# Redesigning a nanobody against Kosmotoga NADH dehydrogenase

The target was an NADH dehydrogenase from Kosmotoga, possibly a single domain of it.

Target sequence: MKVKICVGTMCHLMGSSEVLYMAHEIASKSKNIEIEACTCLDHCHLGKKPPIVEIDGKVYEEVTPEILKELLEAVK

The site combined a strand carrying Y60, a loop from E61 to T64, and a helix presenting I67, E70, L71 and A74, with V75 just beyond. It was a hydrophobic patch with acidic neighbours.

Starting nanobody: QVQLVESGGGLVQPGGSLRLSCAASGSISFILRDGWYRQAPGEQRESVASMNFLGSPTYADSVKGRFTISRDNAKNTVALQMNSLKPEDTAVYYCHARIVSGGRADNYWGQGTQVTVSS

Co-folded model of the target and the binder:
């Protein structure tokens, strides 16, 4: 499973660094989860609401650290 | 506000089929999971079928091979196709969804729809 976390300027202002930290904590406990930071600056301009996370090619909006934790833990 | 509206319940003979549908409306970012629960008189509510955000289904052992859950993300609907129905499938069926909206995840339930399997 590949998780890309948007760390572009607008997403950073909306807390993407905390999302990235949570992602790395969860991935340290599971070898099947790969974390990548990316600078996709256009998501906020397209009306998407930060924090923005891409999981296996699909984009999810409003993914707070707690929501990301729940989302990744449900996958097992 | 998010609302779940169920449909498709009714009375059917043993061996028959029904299709339940649940439409989610309101401001939705995405669905973490959704599915169906049921409750028979005098029993606890039990999970029947659920689907995670990746579209992977999970079924109760008692319905495997007979029930199929599906989701239409464009319409925000989840459906339960129920085949080979038995009297023991008689229950009130509830739609459930855990939905991200406004930066938080919350649980939502439908009002329930009666399914009765009787000869």
């Amino acid at each position: 499973m590949k998780v890309k976390i948007c760390v572009g300027t607008m997403c950073h202002l909306m807390g993407s660094s905390e999302v990235l930290y949570m992602a790395h904590e969860i991935a340290s406990k599971s070898k099947n989860i790969e974390i990548e930071a990316c600078t996709c600056l256009d998501h906020c301009h397209l009306g998407k609401k930060p924090p923005i996370v891409e999981i296996d090619g699909k984009v999810y909006e409003e993914v707070t650290p707690e929501i990301l934790k729940e989302l990744l833990e449900a996958v097992k | 506000q998010v609302q779940l509206v169920e449909s498709g319940g009714g009375l059917v003979q043993p061996g028959g089929s029904l299709r339940l549908s649940c439409a989610a409306s309101g401001s939705i970012s995405f669905i973490l999971r959704d599915g169906w629960y049921r409750q028979a008189p005098g029993e606890q509510r039990e999970s029947v079928a659920s689907m995670n955000f990746l579209g992977s289904p999970t079924y109760a052992d008692s319905v495997k091979g007979r029930f199929t859950i599906s989701r239409d993300n464009a319409k925000n609907t989840v459906a339960l196709q129920m085949n080979s129905l038995k009297p023991e499938d008689t229950a009130v069926y509830y739609c459930h969804a855990r939905i991200v909206s406004g930066g938080r995840a919350d649980n939502y339930w439908g009002q329930g729809t009666q399914v009765t399997v009787s000869s």

With each chain numbered sequentially, the binder's F30 and L32 (CDR1), F53 and L54 (CDR2) and V100 (CDR3) covered the patch, while its R33 and R98 formed salt bridges with target E70. Binding was never measured; all structures and outcomes here were computed. Each step changed the best binder so far, the incumbent, and was compared with it.

1. The predicted effect of F30->I/F53->W on binding was neutral. Isoleucine kept target Y60 and L71 but lost V63, while tryptophan traded target V75 for M1 and hydrogen-bonded to the L71 backbone. Binder L54 and G102 also lost contacts, so gains and losses may have cancelled.

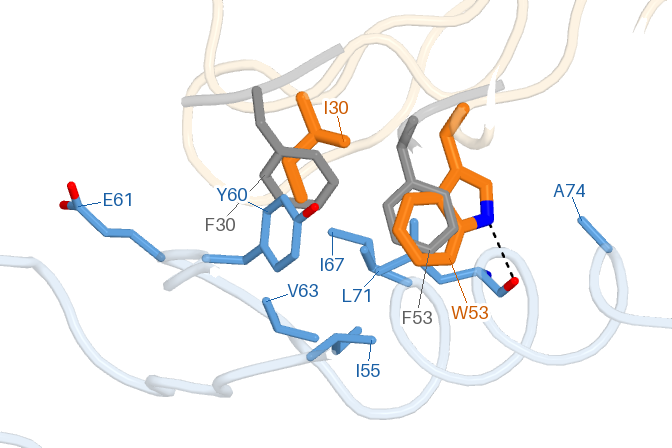
F30->I/F53->W near target Y60 and L71, with old side chains gray, new ones orange and target residues blue. These views use one predicted model apiece and draw its polar contacts as dashes; some don't hold up in repeat predictions, and the text doesn't count them.

2. Following R98->Y, modelled affinity decreased sharply. Arginine had lain against target E70 and paired with its charge, which neutral tyrosine cannot do. The variant could not be placed reliably, so blaming the salt bridge is an inference.

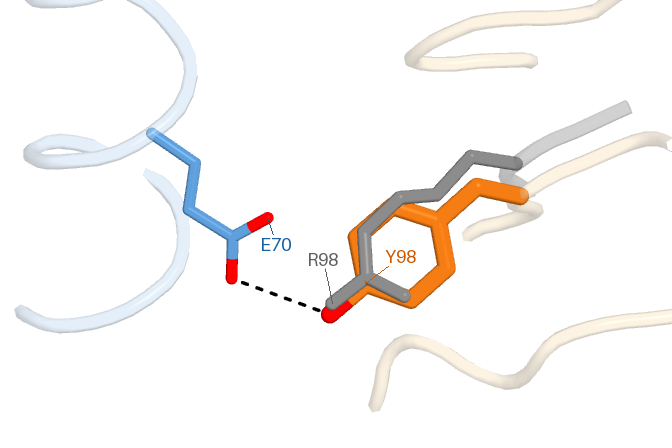
R98->Y beside target E70.

3. In silico, S29->H/F53->V left affinity about the same. Histidine kept serine's hydrogen bond to the target E61 backbone and added packing, while valine exchanged target I55 for A74. Binder R33 lost its salt bridge, hinting that it was dispensable.

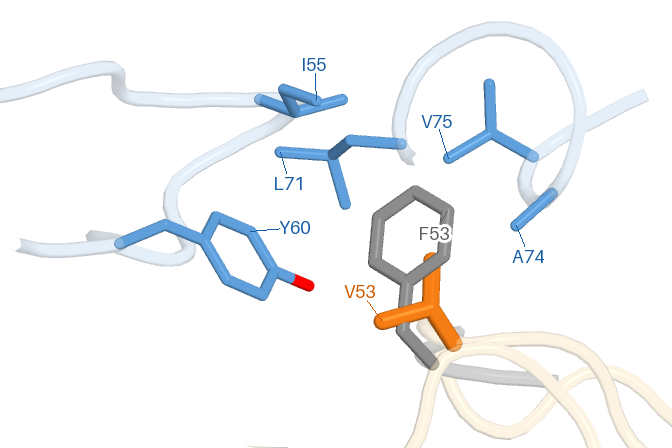
F53->V among target I55, Y60, L71, A74 and V75.

4. With R98->N/S101->T in place, predicted binding fell steeply, and no dependable complex emerged. Binder S101 had only grazed target E62, so the likelier cause was asparagine, too short and uncharged to replace arginine at target E70.

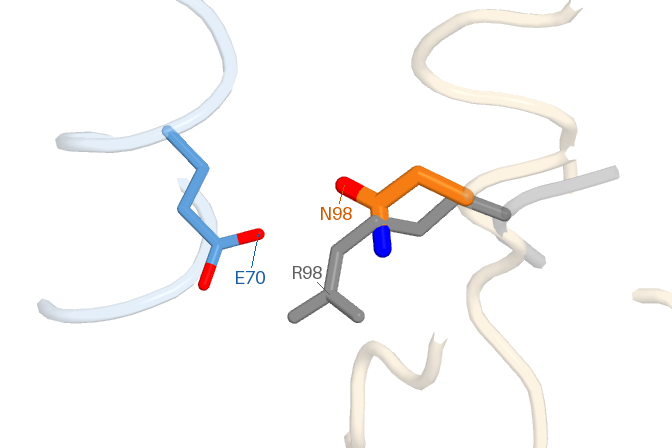
R98->N beside target E70.

5. The computed effect of N52->Y was negative. Asparagine had made no lasting contact, and tyrosine reached target A74. However, binder F53 lost target I55 and V75, and binder G102 lost its backbone hydrogen bond to target E62. The added ring may have crowded its neighbour.

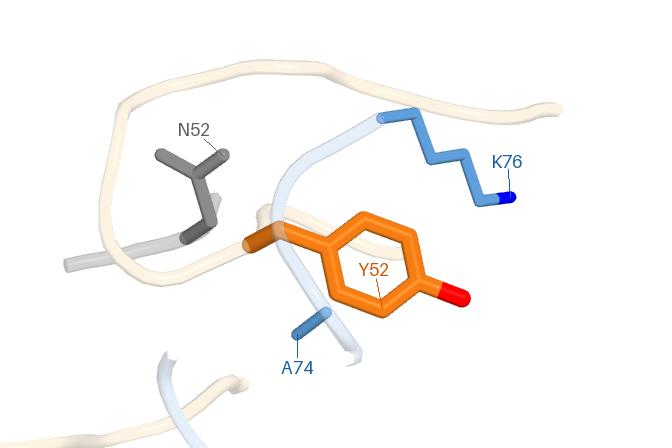
N52->Y near target A74 and K76.

6. Following S56->G/G103->Y, predicted affinity increased, and this design replaced the start as incumbent. Position 56 had no stable contact before or after. In CDR3, where glycine had skimmed the surface, tyrosine packed against target M14, E62 and T64. It also hydrogen-bonded to the target P50 backbone and, through its own backbone, to E62, widening the interface.

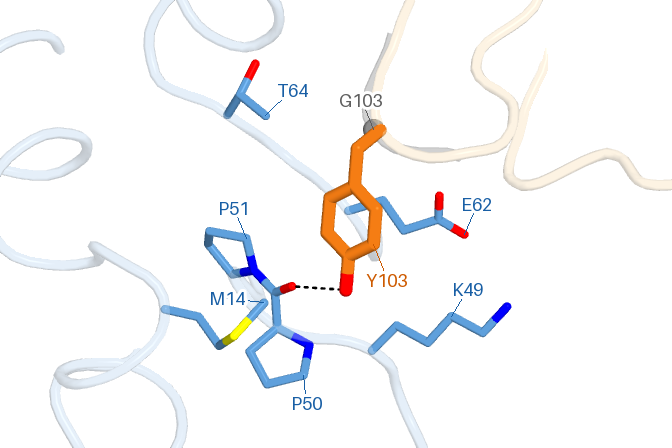
G103->Y among target M14, P50, E62 and T64.

7. In silico, R98->L/V100->L lowered affinity greatly, leaving the binder's placement uncertain. Leucine could not preserve the salt bridge to target E70, and the larger side chain at 100 may have fitted poorly where valine had met target I67.

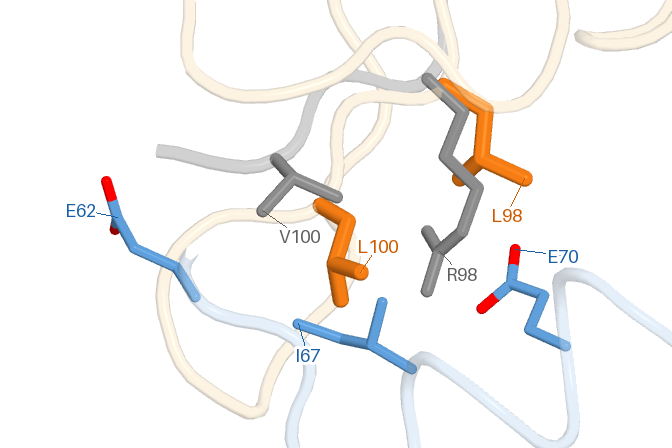
R98->L/V100->L overlaid on the earlier pose, near target I67 and E70.

8. With L32->Y/N52->S in place, modelled binding fell sharply, without a trustworthy structure. Leucine had nestled against target E70 and L71, whereas asparagine had only brushed A74 and V75. Tyrosine may have been too bulky against the helix.

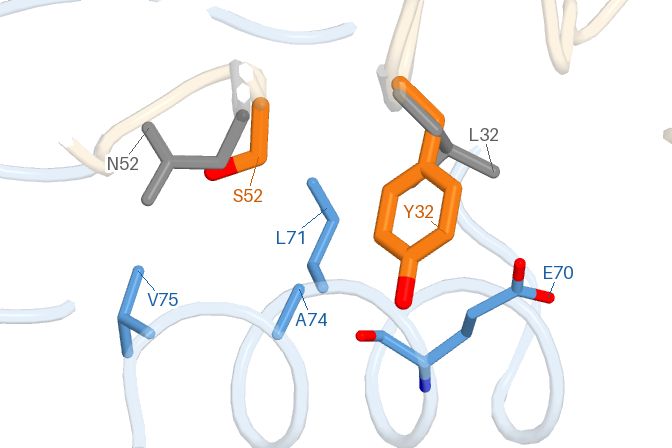
L32->Y/N52->S overlaid on the earlier pose, near target E70, L71, A74 and V75.

9. The predicted effect of Y103->F was neutral, and tyrosine stayed. Phenylalanine retained the packing against target M14, E62 and T64 but lost the hydrogen bond to P50. The ring apparently mattered more than its hydroxyl.

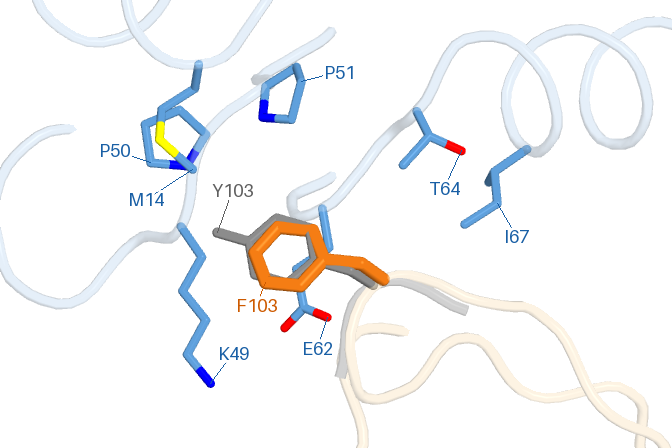
Y103->F near target M14, P50, E62 and T64.

10. Following Y103->G, computed affinity decreased. The ring's packing and both hydrogen bonds gave way to glancing contact with target E62, T64 and I67. Because binder G56 remained, this reversal isolated the tyrosine's contribution to step 6.

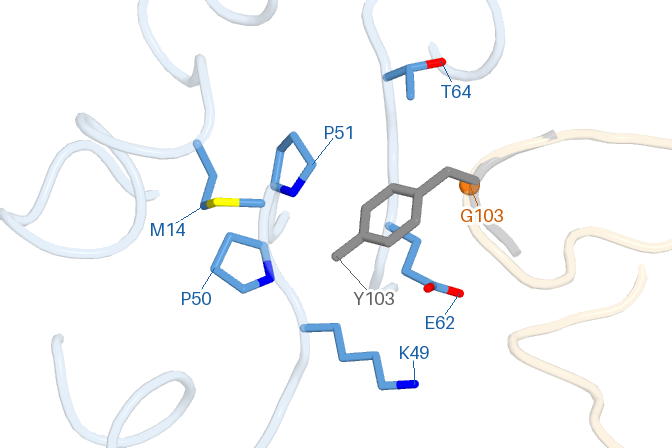
Y103->G near target M14, P50, E62 and T64.

11. In silico, S29->K/Y103->M lowered affinity substantially, and the complex was poorly defined. Serine had hydrogen-bonded to the target E61 backbone, and tyrosine had covered target M14, E62 and T64. Long, flexible replacements may have suited neither role, even with acidic residues near the lysine.

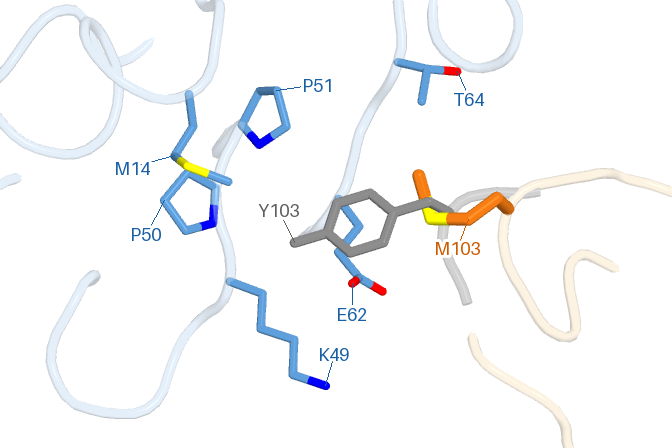
Y103->M near target M14, P50, E62 and T64.

12. With F53->L/S101->H in place, predicted binding stayed level. Leucine kept target Y60 and V75, gained A74 and lost I55 and L71, again suggesting tolerance for different hydrophobic shapes. Histidine, like serine, hardly reached target E62.

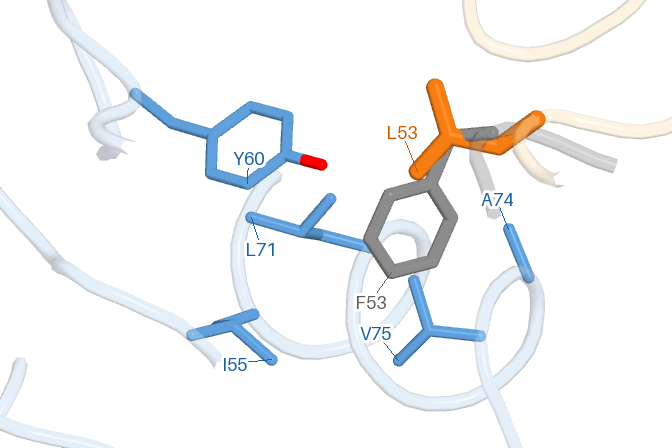
F53->L among target I55, Y60, L71, A74 and V75.

13. The modelled effect of F53->H was positive, producing a new incumbent. Histidine still packed against target Y60, L71 and V75, and gained hydrogen bonds to Y60, to the L71 backbone and, through its own backbone, to K58. A ring with polar atoms seemed to suit this spot, although it lost target I55 and binder F30 lost target V63.

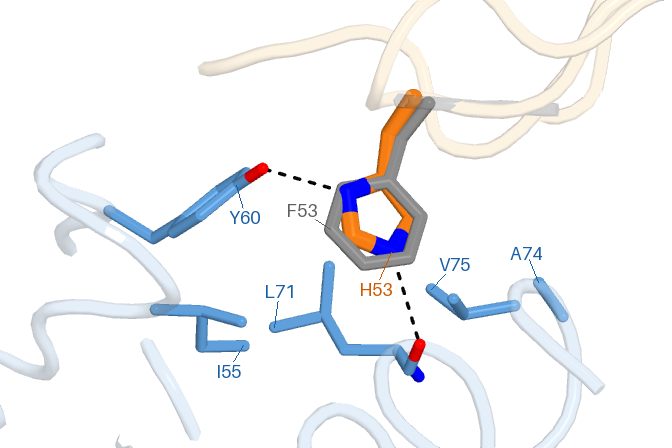
F53->H among target I55, Y60, L71, A74 and V75.

14. Following L32->D/G102->D, expected affinity decreased steeply, with no reliable placement. Leucine had rested on target E70 and L71, and glycine's backbone had bonded to target E62. Each change put negative charge near a glutamate, making repulsion plausible.

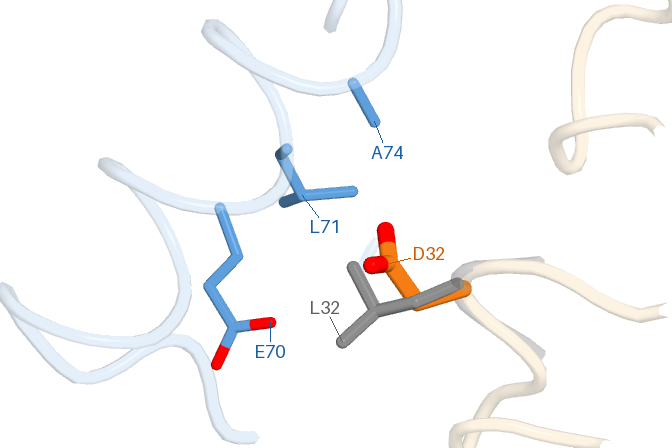
L32->D overlaid on the earlier pose, near target E70, L71 and A74.

15. In silico, L54->P/Y103->E lowered affinity greatly and left the binding geometry unresolved. Proline may have distorted CDR2 where leucine had touched target V75, while glutamate replaced a useful ring with a like charge beside target E62. Either could have been responsible.

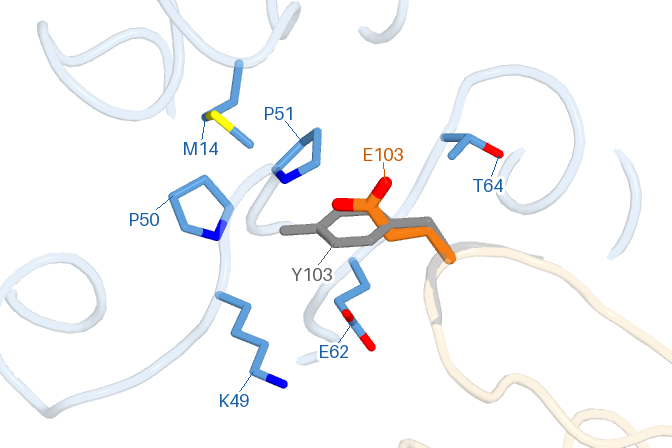
Y103->E near target M14, P50, E62 and T64.

16. With F30->Y/R33->Y in place, predicted binding rose, and both changes joined the incumbent. Binder Y30 kept target Y60 and exchanged L71 for E61, hydrogen-bonding to its backbone. Binder Y33 gave up the salt bridge and only skimmed target A74. Meanwhile, binder N52 gained packing and a hydrogen bond with target A74, and binder L54 reached target K58. Neither change could be credited alone.

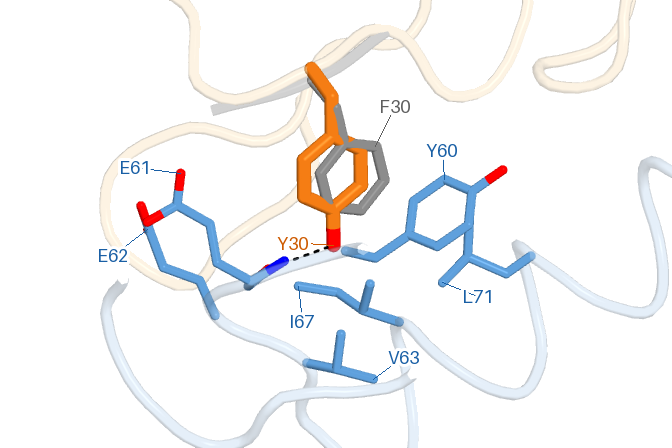
F30->Y near target Y60, E61 and L71.

17. The computed effect of P57->T was neutral, so proline stayed. Neither residue made consistent contact with the target, which probably explains the indifference.

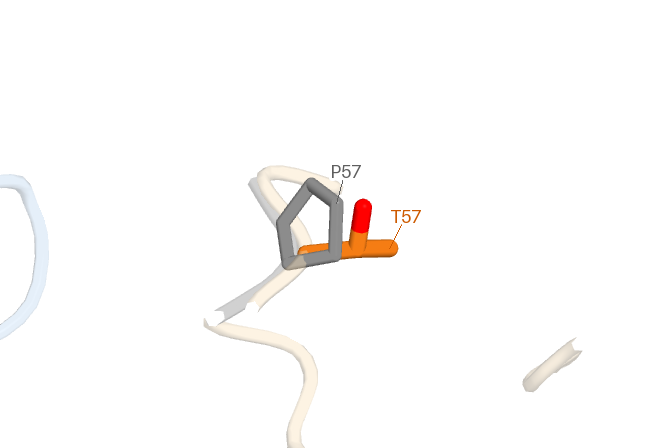
P57->T, with no target residue close enough to draw.

18. Following Y30->R, predicted affinity decreased sharply, and no convincing complex formed. Tyrosine had lain against target Y60 and E61 and bonded to the E61 backbone. Positive charge apparently could not substitute for that fit, despite the nearby glutamates.

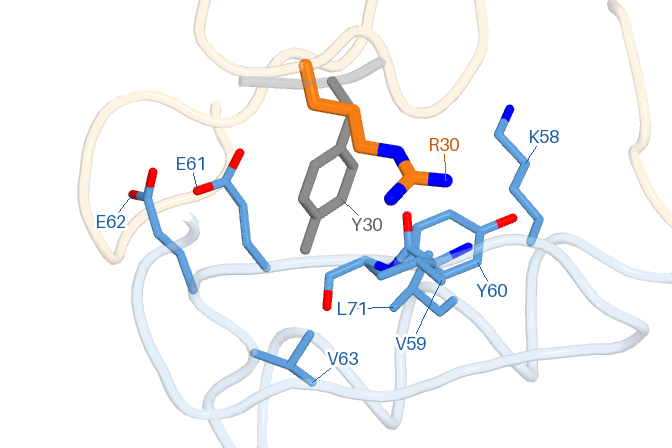
Y30->R overlaid on the earlier pose, near target Y60, E61 and E62.

The best design came from step 16 and carried F30->Y/R33->Y/F53->H/S56->G/G103->Y. It was predicted to bind far better than the start, with moderate confidence in its modelled interface.

Final sequence: QVQLVESGGGLVQPGGSLRLSCAASGSISYILYDGWYRQAPGEQRESVASMNHLGGPTYADSVKGRFTISRDNAKNTVALQMNSLKPEDTAVYYCHARIVSGYRADNYWGQGTQVTVSS

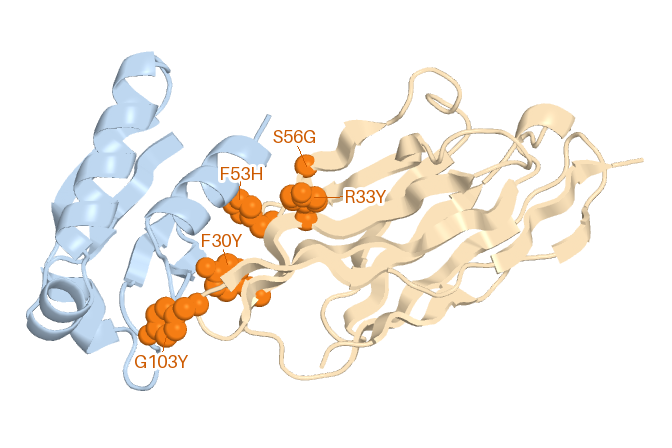
The final complex, with the target pale blue, the binder pale orange and side chains that differ from the start as orange spheres.

For this target, the predictions favored arginine at binder position 98, paired with target E70. Every variant without it fared far worse, whereas binder R33 could be spared. They also favored an aromatic ring at 103, tyrosine or phenylalanine, over target M14, E62 and T64. At 53, several hydrophobic residues were tolerated alongside other changes, but histidine, which both packed and hydrogen-bonded, did best. Tyrosine at 30 against target Y60 and E61 accompanied a further gain. Binder L32, L54 and V100 supplied hydrophobic cover, and S29, N52 and the G102 backbone added hydrogen bonds.

The predictions disfavored arginine at binder position 30, tyrosine at 52 and glycine at 103. Less certainly, since these came in paired changes, they also argued against tyrosine at 32, proline at 54, lysine at 29 with methionine at 103, and acidic side chains facing target E62 or E70.